Client: What surface of the target, the SSCRP protein from Sordariales, does this minibinder cover?

The target sequence is MLLLPLLLLPLTFALPTEGPPARPPAQQVHLIFHAAPVQYEMTVPADGKFHATPNNGLNVNLIDAPDFNIEQCEFHTVKGSPATYVWQTTASPTVGTWRISQYAVGPPQIITGVTCKGTCLGVYSTCYENGQFLGGCCNGYCAANKCRPYTF

The starting binder is MKQALIDIERKDDHTSAMVYRSETGGVTKENPDIETPYAFPKSMPIDMVVFIIEHDLGDEYEVFVEVN

Computed backbone of the complex, before any changes:
């Protein structure tokens, strides 16, 4: 029998094997870039890749990620280094509530792109179970076993 | 980013109910009275963490902060 090693090799492991399991689709990230008095928005996958902003001629002063954990995003600038930002508190005088969910960009500057990665748990999802945290919350914090919104 | 320790005490007897450590972004459970720990984004300022914890727990607890 010719090519016995080749016949053994293909026949022994020639059953169709499934490739690696398909990766789950990347979580979608909605971002709002405020460049007062205007704003622009984009939706990007949390895939660890660079996504260019649709309008990079504006000085952005505030970024909001209503559906994601904004710490899992890196905001790129014309200087090649990530933007510097801080958490901001916003009071709603008409409802008497507080909101803590926006990143103030300092100084106001052009944001050229964004890279987001990972997953986060939606508001009211279980975030702590059996003595362990299950992950970060999307636009929220973990308390009493559940993700909580930043509304007070 | 300063490191902080947040101690949460019951007002009526000053016993420790929970300790939060900012360097880990989480809470070490030290007392069964508070069954579930907190977790916050690591970049969140400690004064915002304190504000949220105080709002959640109400007025039966006191929050003490040590910043290093």
């Amino acid at each position: 029998m010719l090519l016995l090693p080749l016949l053994l090799l293909p026949l022994t492991f020639a059953l169709p094997t499934e490739g690696p399991p398909a990766r789950p689709p990347a979580q979608q990230v909605h971002l709002i870039f405020h460049a007062a008095p205007v704003q622009y928005e984009m939706t990007v996958p949390a895939d660890g890749k660079f996504h260019a902003t649709p309008n990079n001629g504006l000085n952005v002063n505030l970024i909001d990620a209503p559906d994601f954990n904004i710490e899992q995003c890196e905001f790129h600038t014309v200087k090649g280094s990530p933007a510097t930002y801080v958490w901001q508190t916003t009071a709603s005088p008409t409802v008497g509530t507080w909101r803590i969910s926006q990143y103030a960009v300092g100084p106001p500057q052009i944001i050229t792109g964004v890279t987001c990665k990972g997953t986060c748990l939606g508001v009211y999802s279980t975030c702590y179970e059996n003595g362990q945290f299950l992950g970060g919350c999307c636009n929220g914090y973990c308390a009493a076993n559940k993700c909580r919104p930043y509304t007070f | 980013m300063k490191q902080a320790l947040i101690d949460i005490e019951r007002k009526d007897d000053h016993t420790s109910a929970m300790v939060y450590r900012s360097e880990t972004g989480g809470v070490t459970k030290e007392n069964p009275d508070i069954e579930t720990p907190y977790a916050f984004p690591k970049s969140m300022p400690i004064d915002m963490v304190v504000f949220i914890i105080e709002h959640d727990l109400g007025d039966e607890y006191e929050v003490f902060v040590e910043v290093n």

Consultant: A largely aromatic one. The binder's third strand runs along target residues Y141 to N145, near Y128 and F133. The following loop meets the target's E71 and W87, and the helix covers its W98, I100, Y150 and F152. All structures and binding outcomes here are computational estimates, and none has been measured. Each variant is compared with the parent sequence, meaning the best binder so far.

Client: True or false: the A39M, F40Y, S43A variant is predicted to bind less tightly than the starting binder.

Consultant: True, far less tightly. In the starting binder, A39 touches target F133, F40 rests on target Y141, and S43 hydrogen-bonds to target E71, W87 and Y103. The variant has no reliable placement, so crowding along the strand and loss of the serine hydroxyl are only possible causes.

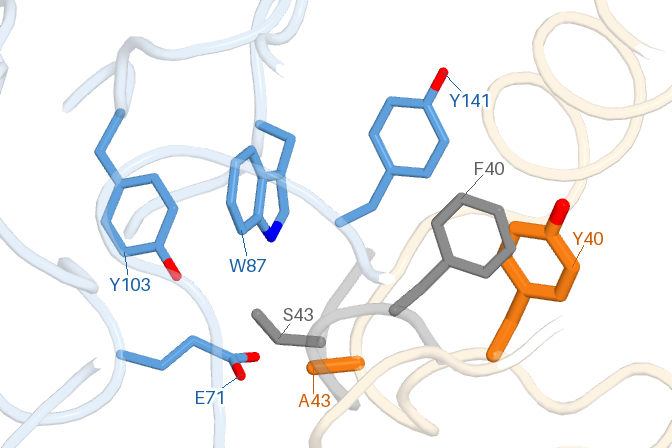
S43A and F40Y on the earlier pose, with old side chains gray, new ones orange, and target E71, W87, Y103 and Y141 blue. Dashes in these pictures mark polar contacts in a single prediction; the text follows the consensus of the predictions, so the two can differ.

Client: Say what T15I, S16D and R21E do to the interaction.

Consultant: They are predicted to tighten it greatly. All lie in the binder's second strand, where S16 had no stable contact but D16 touches and hydrogen-bonds to target Y128. Binder H14 also gains target F133, while binder P37 trades that contact for a backbone hydrogen bond with target A144. A carboxylate suits a tyrosine hydroxyl, though positions 15 and 21, with no lasting contact before or after, could help indirectly. All three mutations enter the parent sequence.

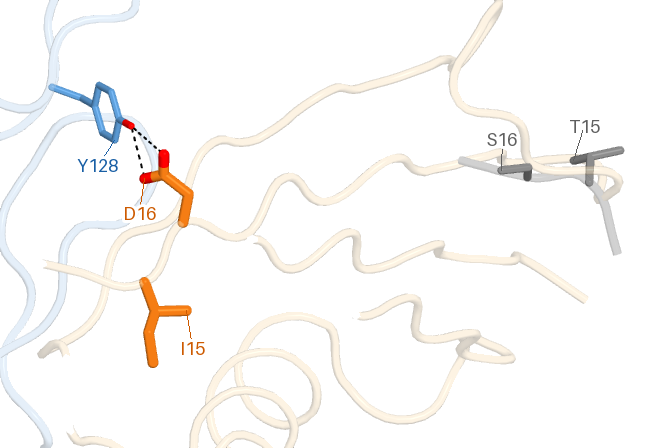
S16D and T15I with target Y128, the old binder overlaid on the new pose.

Client: Is predicted binding better after H14R, P37V and S43K, or not?

Consultant: Better, yes. The binder's loop residue R14 keeps target F133 and adds a hydrogen bond to Y128. Its strand residue V37 keeps the backbone bond to target A144 and leans against Y128. Its K43 holds target E71 through the backbone, giving up serine's side-chain bonds to E71 and W87. Fuller engagement of Y128 may outweigh that loss. This becomes the parent sequence.

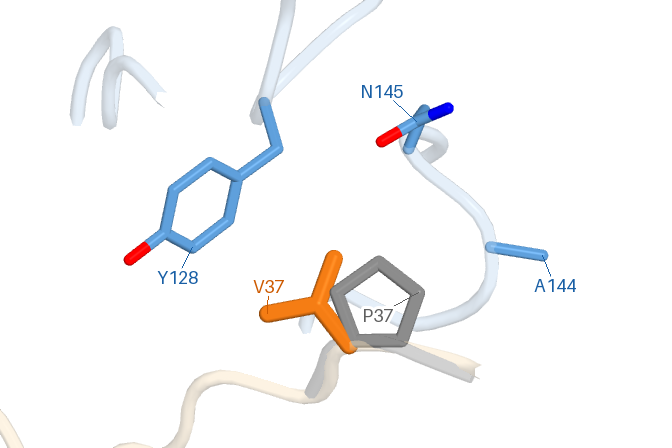
P37V with target Y128, A144 and N145.

Client: Assume R14H, A39L and P41V are introduced. Is binding predicted to drop?

Consultant: Yes, sharply, and no dependable complex emerges. In the parent sequence, R14 bonds to target Y128, A39 sits against target Y128 and F133, and the loop's P41 meets target E71 and W87. Proline restricts the backbone, so replacing it may unsettle that loop, but the three effects cannot be separated.

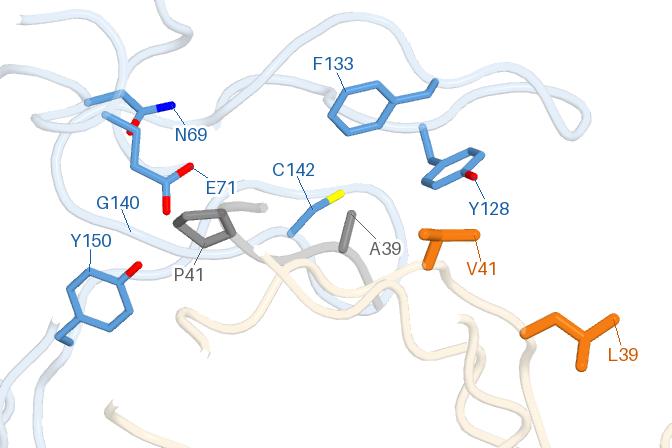
A39L and P41V on the earlier pose, with target E71, Y128, F133 and C142.

Client: True or false: Y38F, A39K and I52H together weaken predicted binding.

Consultant: True, by a wide margin. Binder Y38 normally lies against target Y141 and A143, and the helix's I52 among target Y141, Y150 and F152. The new contacts are uncertain, but lysine and histidine plausibly bring too much polarity to aromatic surroundings.

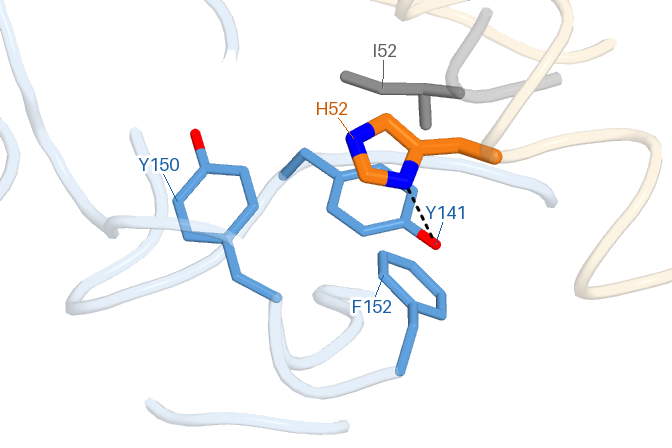
I52H with target Y141, Y150 and F152.

Client: Tell me what V37F, A39S and M48L do to the interaction.

Consultant: Nothing notable; the modelled interaction holds. Binder F37 reaches beyond target Y128 to F133 and C142, while binder S39 loses Y128 but keeps its backbone bond to C142. In the helix, L48 retains target T89 and I100 but drops W87 and Q88. Binder R14 and D16 lose their bonds to Y128, so the broader aromatic contact may be offsetting losses. The parent sequence stays.

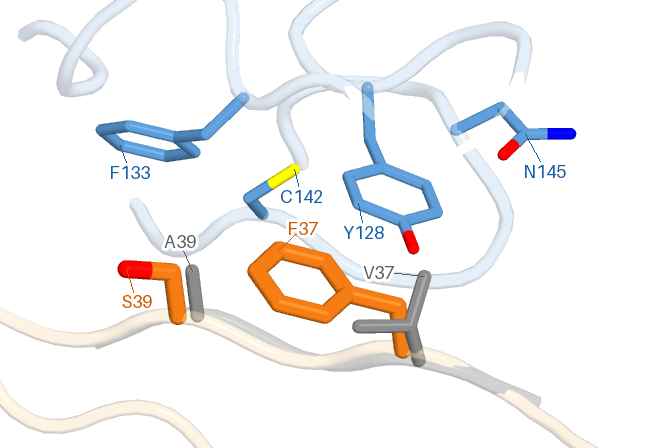
V37F and A39S with target Y128, F133, C142 and N145.

Client: Is binding better after A39V, P41H and F51I, or not?

Consultant: No, it is predicted to be much worse. Binder V39 adds contact with target C142, but H41 loses proline's contact with target E71, and I51 no longer reaches target W98 from the helix. The bonds from binder R14 and D16 to target Y128 also vanish. Those go in the previous variant without a net cost, which casts suspicion on the other changes.

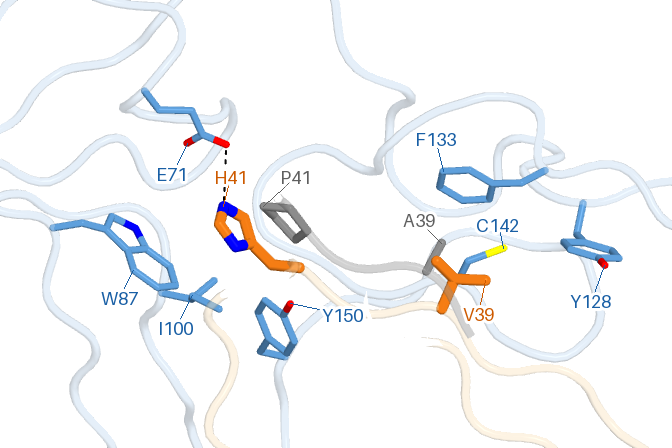
P41H and A39V with target E71, W87, Y128, F133 and C142.

Client: Suppose Y38R, P41L and K43Y are introduced. Is binding expected to fall?

Consultant: Yes, steeply, with no trustworthy docking arrangement. The binder gives up the aromatic ring facing target Y141, the proline against target W87 and the lysine beside target E71. Poorer strand packing and a more flexible loop could both contribute.

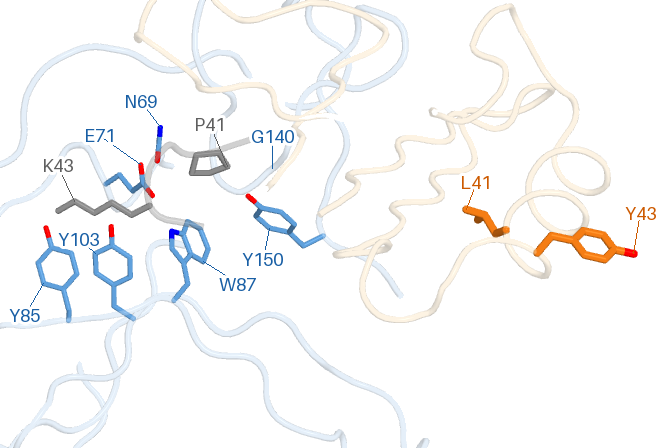
P41L and K43Y on the earlier pose, with target E71, Y85, W87 and Y103.

Client: True or false: the R14W, P41K, P45F variant binds less tightly than the parent sequence.

Consultant: True, the computed loss is large, and the binder's position is unresolved. Both loop prolines originally touch target W87, and R14 bonds to target Y128. Proline rings fit well against aromatic faces, so removing both may cost contact as well as rigidity.

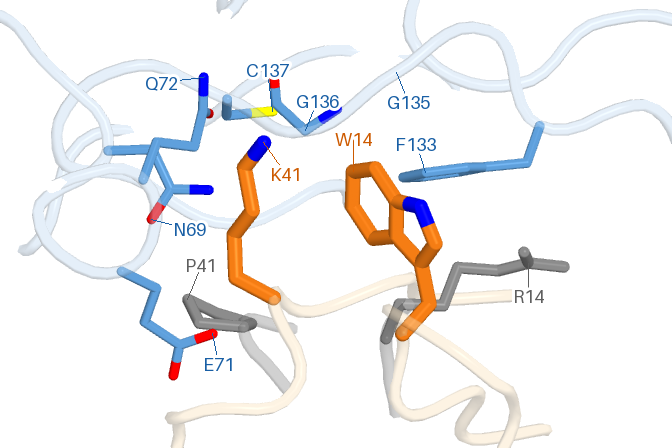
P41K and R14W on the earlier pose, with target N69, E71 and F133.

Client: What do D13L, Y38L and I52Q do to the interaction?

Consultant: They loosen it severely in the prediction, leaving no clear binding mode. The binder's loop residue D13 only grazes target F133, whereas its Y38 and I52 both press on target Y141. Losing a ring and putting a polar amide in that aromatic patch seems the likelier explanation.

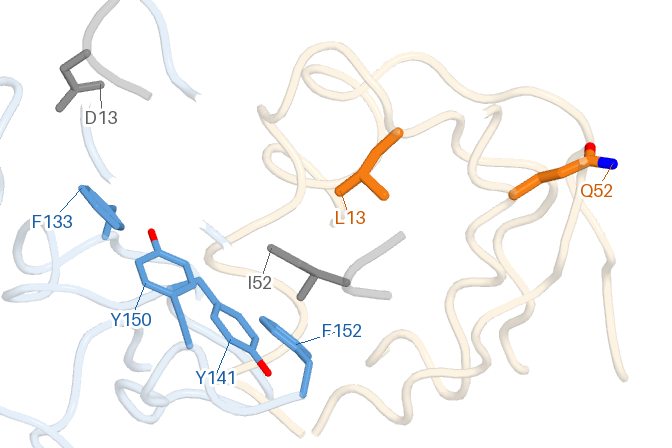
I52Q and D13L on the earlier pose, with target F133, Y141, Y150 and F152.

Client: Does predicted binding improve with D16W, I52F and H55Y, or not?

Consultant: It does not; it worsens. Binder F52 adds target W98 and I100 to isoleucine's contacts, and Y55 touches target F152 as histidine does. However, binder W16 leaves target Y128 for F133, R14 loses its bond to Y128, and V37 loses its backbone bond to target A144. The extra packing apparently fails to compensate.

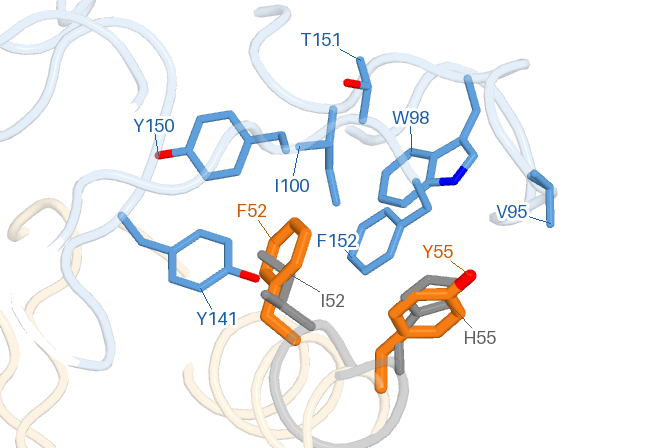
I52F and H55Y with target W98, I100, Y141, Y150 and F152.

Client: Assume P41T, K43Y and M44L are made. Is binding predicted to drop?

Consultant: Yes, a great deal. All three alter the binder loop that covers target E71 and W87, where M44 also reaches target Y150. No convincing complex shows the new contacts, but threonine lacks proline's constraint, and branched leucine may not fit where flexible methionine does.

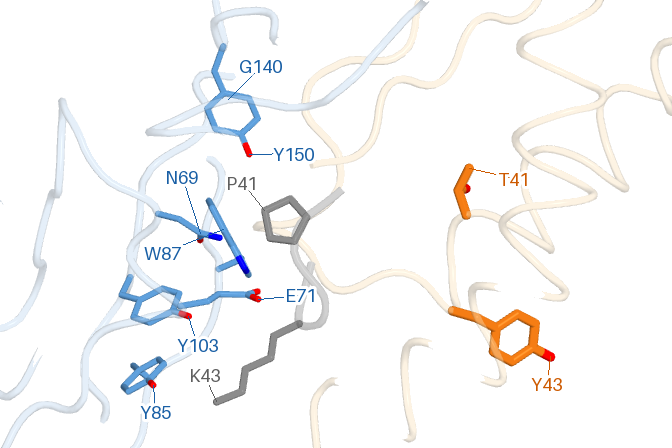
P41T and K43Y on the earlier pose, with target E71, W87, Y103 and Y150.

Client: True or false: the D16I, A39L, M48V variant is expected to bind less tightly.

Consultant: True, predicted binding weakens. Binder I16 and R14 make no hydrogen bonds to target Y128, and the shorter V48 keeps target T89 and I100 but misses W87 and Q88. These losses may add up. Binder L39 keeps alanine's contacts and adds packing with target C142, suggesting that A39L alone does not explain the earlier collapse with R14H and P41V.

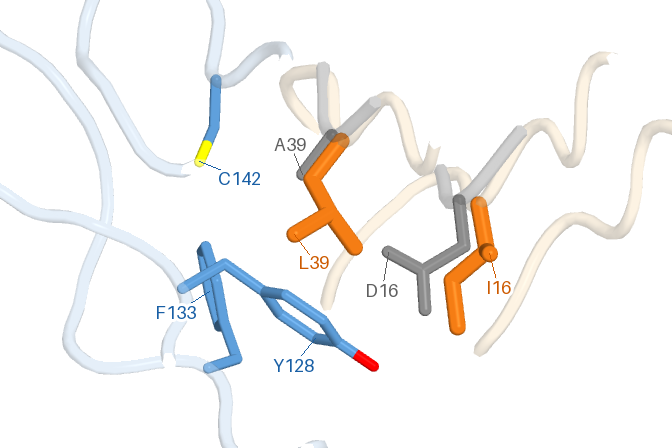
A39L and D16I with target Y128, F133 and C142.

Client: Say how R14F, D16A and K43S affect the interaction.

Consultant: They are predicted to loosen it. Binder F14 still touches target F133, but neither it nor A16 has a side chain able to hydrogen-bond to target Y128. Binder S43 regains its bonds to target E71 and W87, seemingly too little to make up the difference.

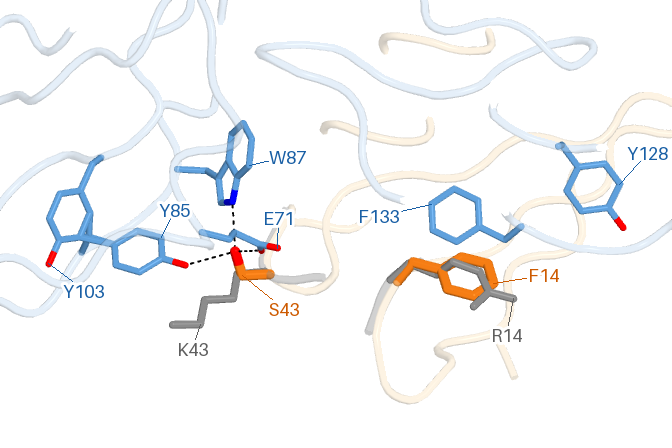
K43S and R14F with target E71, W87, Y128 and F133.

Client: Is binding better after R14M, P41H and P45D, or not?

Consultant: No, it is computed to be far worse, with no settled placement. Methionine cannot reproduce binder R14's bond to target Y128, and both prolines against target W87 are again removed. A charged aspartate probably suits that tryptophan face poorly.

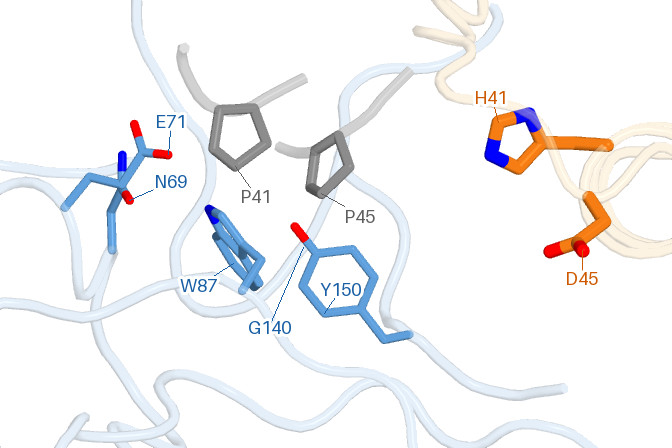
P41H and P45D on the earlier pose, with target E71, W87 and Y150.

Client: If R14I, V37I and M44F are introduced, is binding predicted to fall?

Consultant: Yes, heavily. The binder loses the arginine that bonds to target Y128, enlarges V37 beside that tyrosine, and puts a rigid ring where M44 meets target W87 and Y150. Crowding is conceivable, but the modelled complex is too uncertain for contacts to explain the result.

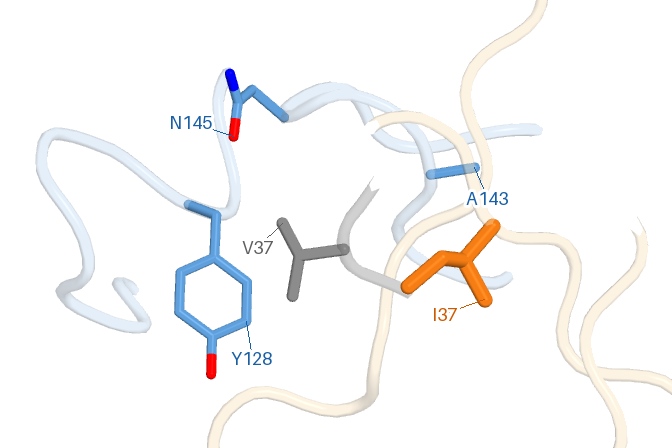
V37I on the earlier pose, with target Y128, A143 and N145.

Client: True or false: K42R, M48N and D56F reduce predicted binding.

Consultant: True, greatly. The binder shifts, and none of the new residues holds a stable contact. Gone are K42's backbone bond to target E71, M48's packing with target W87, Q88, T89 and I100, and the helical D56's hydrogen bond to target Y141. Binder Y38 also leaves Y141, and binder P41 and P45 leave W87. Losing both a hydrophobic anchor and a polar one may dislodge the helix.

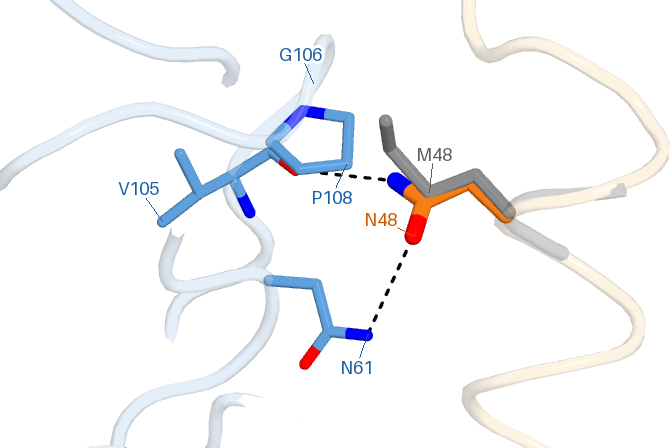
M48N with target N61, V105, G106 and P108, the old binder overlaid on the new pose.

Client: Which design comes out best overall?

Consultant: The one carrying T15I, S16D and R21E plus H14R, P37V and S43K. Its interface is modelled with confidence, and its predicted binding is far better than the starting binder's.

Its sequence is MKQALIDIERKDDRIDAMVYESETGGVTKENPDIETVYAFPKKMPIDMVVFIIEHDLGDEYEVFVEVN

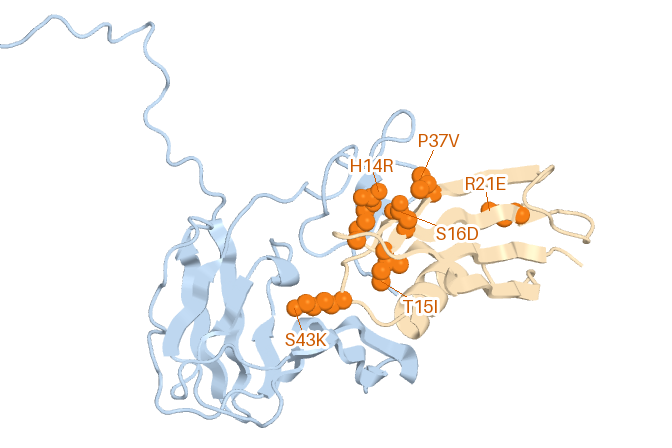
The whole final complex, with the target pale blue, the binder pale orange, and side chains that differ from the start as orange spheres.

Client: What does this target want from a binder?

Consultant: The predictions favor a strand whose backbone pairs with target C142 and A144, carrying a hydrophobic residue at binder position 37, tyrosine at 38 and a small residue at 39. They also favor hydrogen-bonding partners for target Y128, here binder R14 and D16, although the variant with F37 stays level without those bonds.

Over target E71 and W87, they favor a binder loop that keeps P41, M44 and P45. Every variant replacing Y38, P41 or M44 fares far worse. On the binder's helix, they favor hydrophobic side chains at 48, 51 and 52 against the target's aromatic patch, with D56 bonding to target Y141.

They argue against replacing the loop prolines, putting polar residues at binder positions 48 or 52, and adding bulk at the expense of strand pairing. Because every variant combines mutations, each of these single-position preferences remains an inference.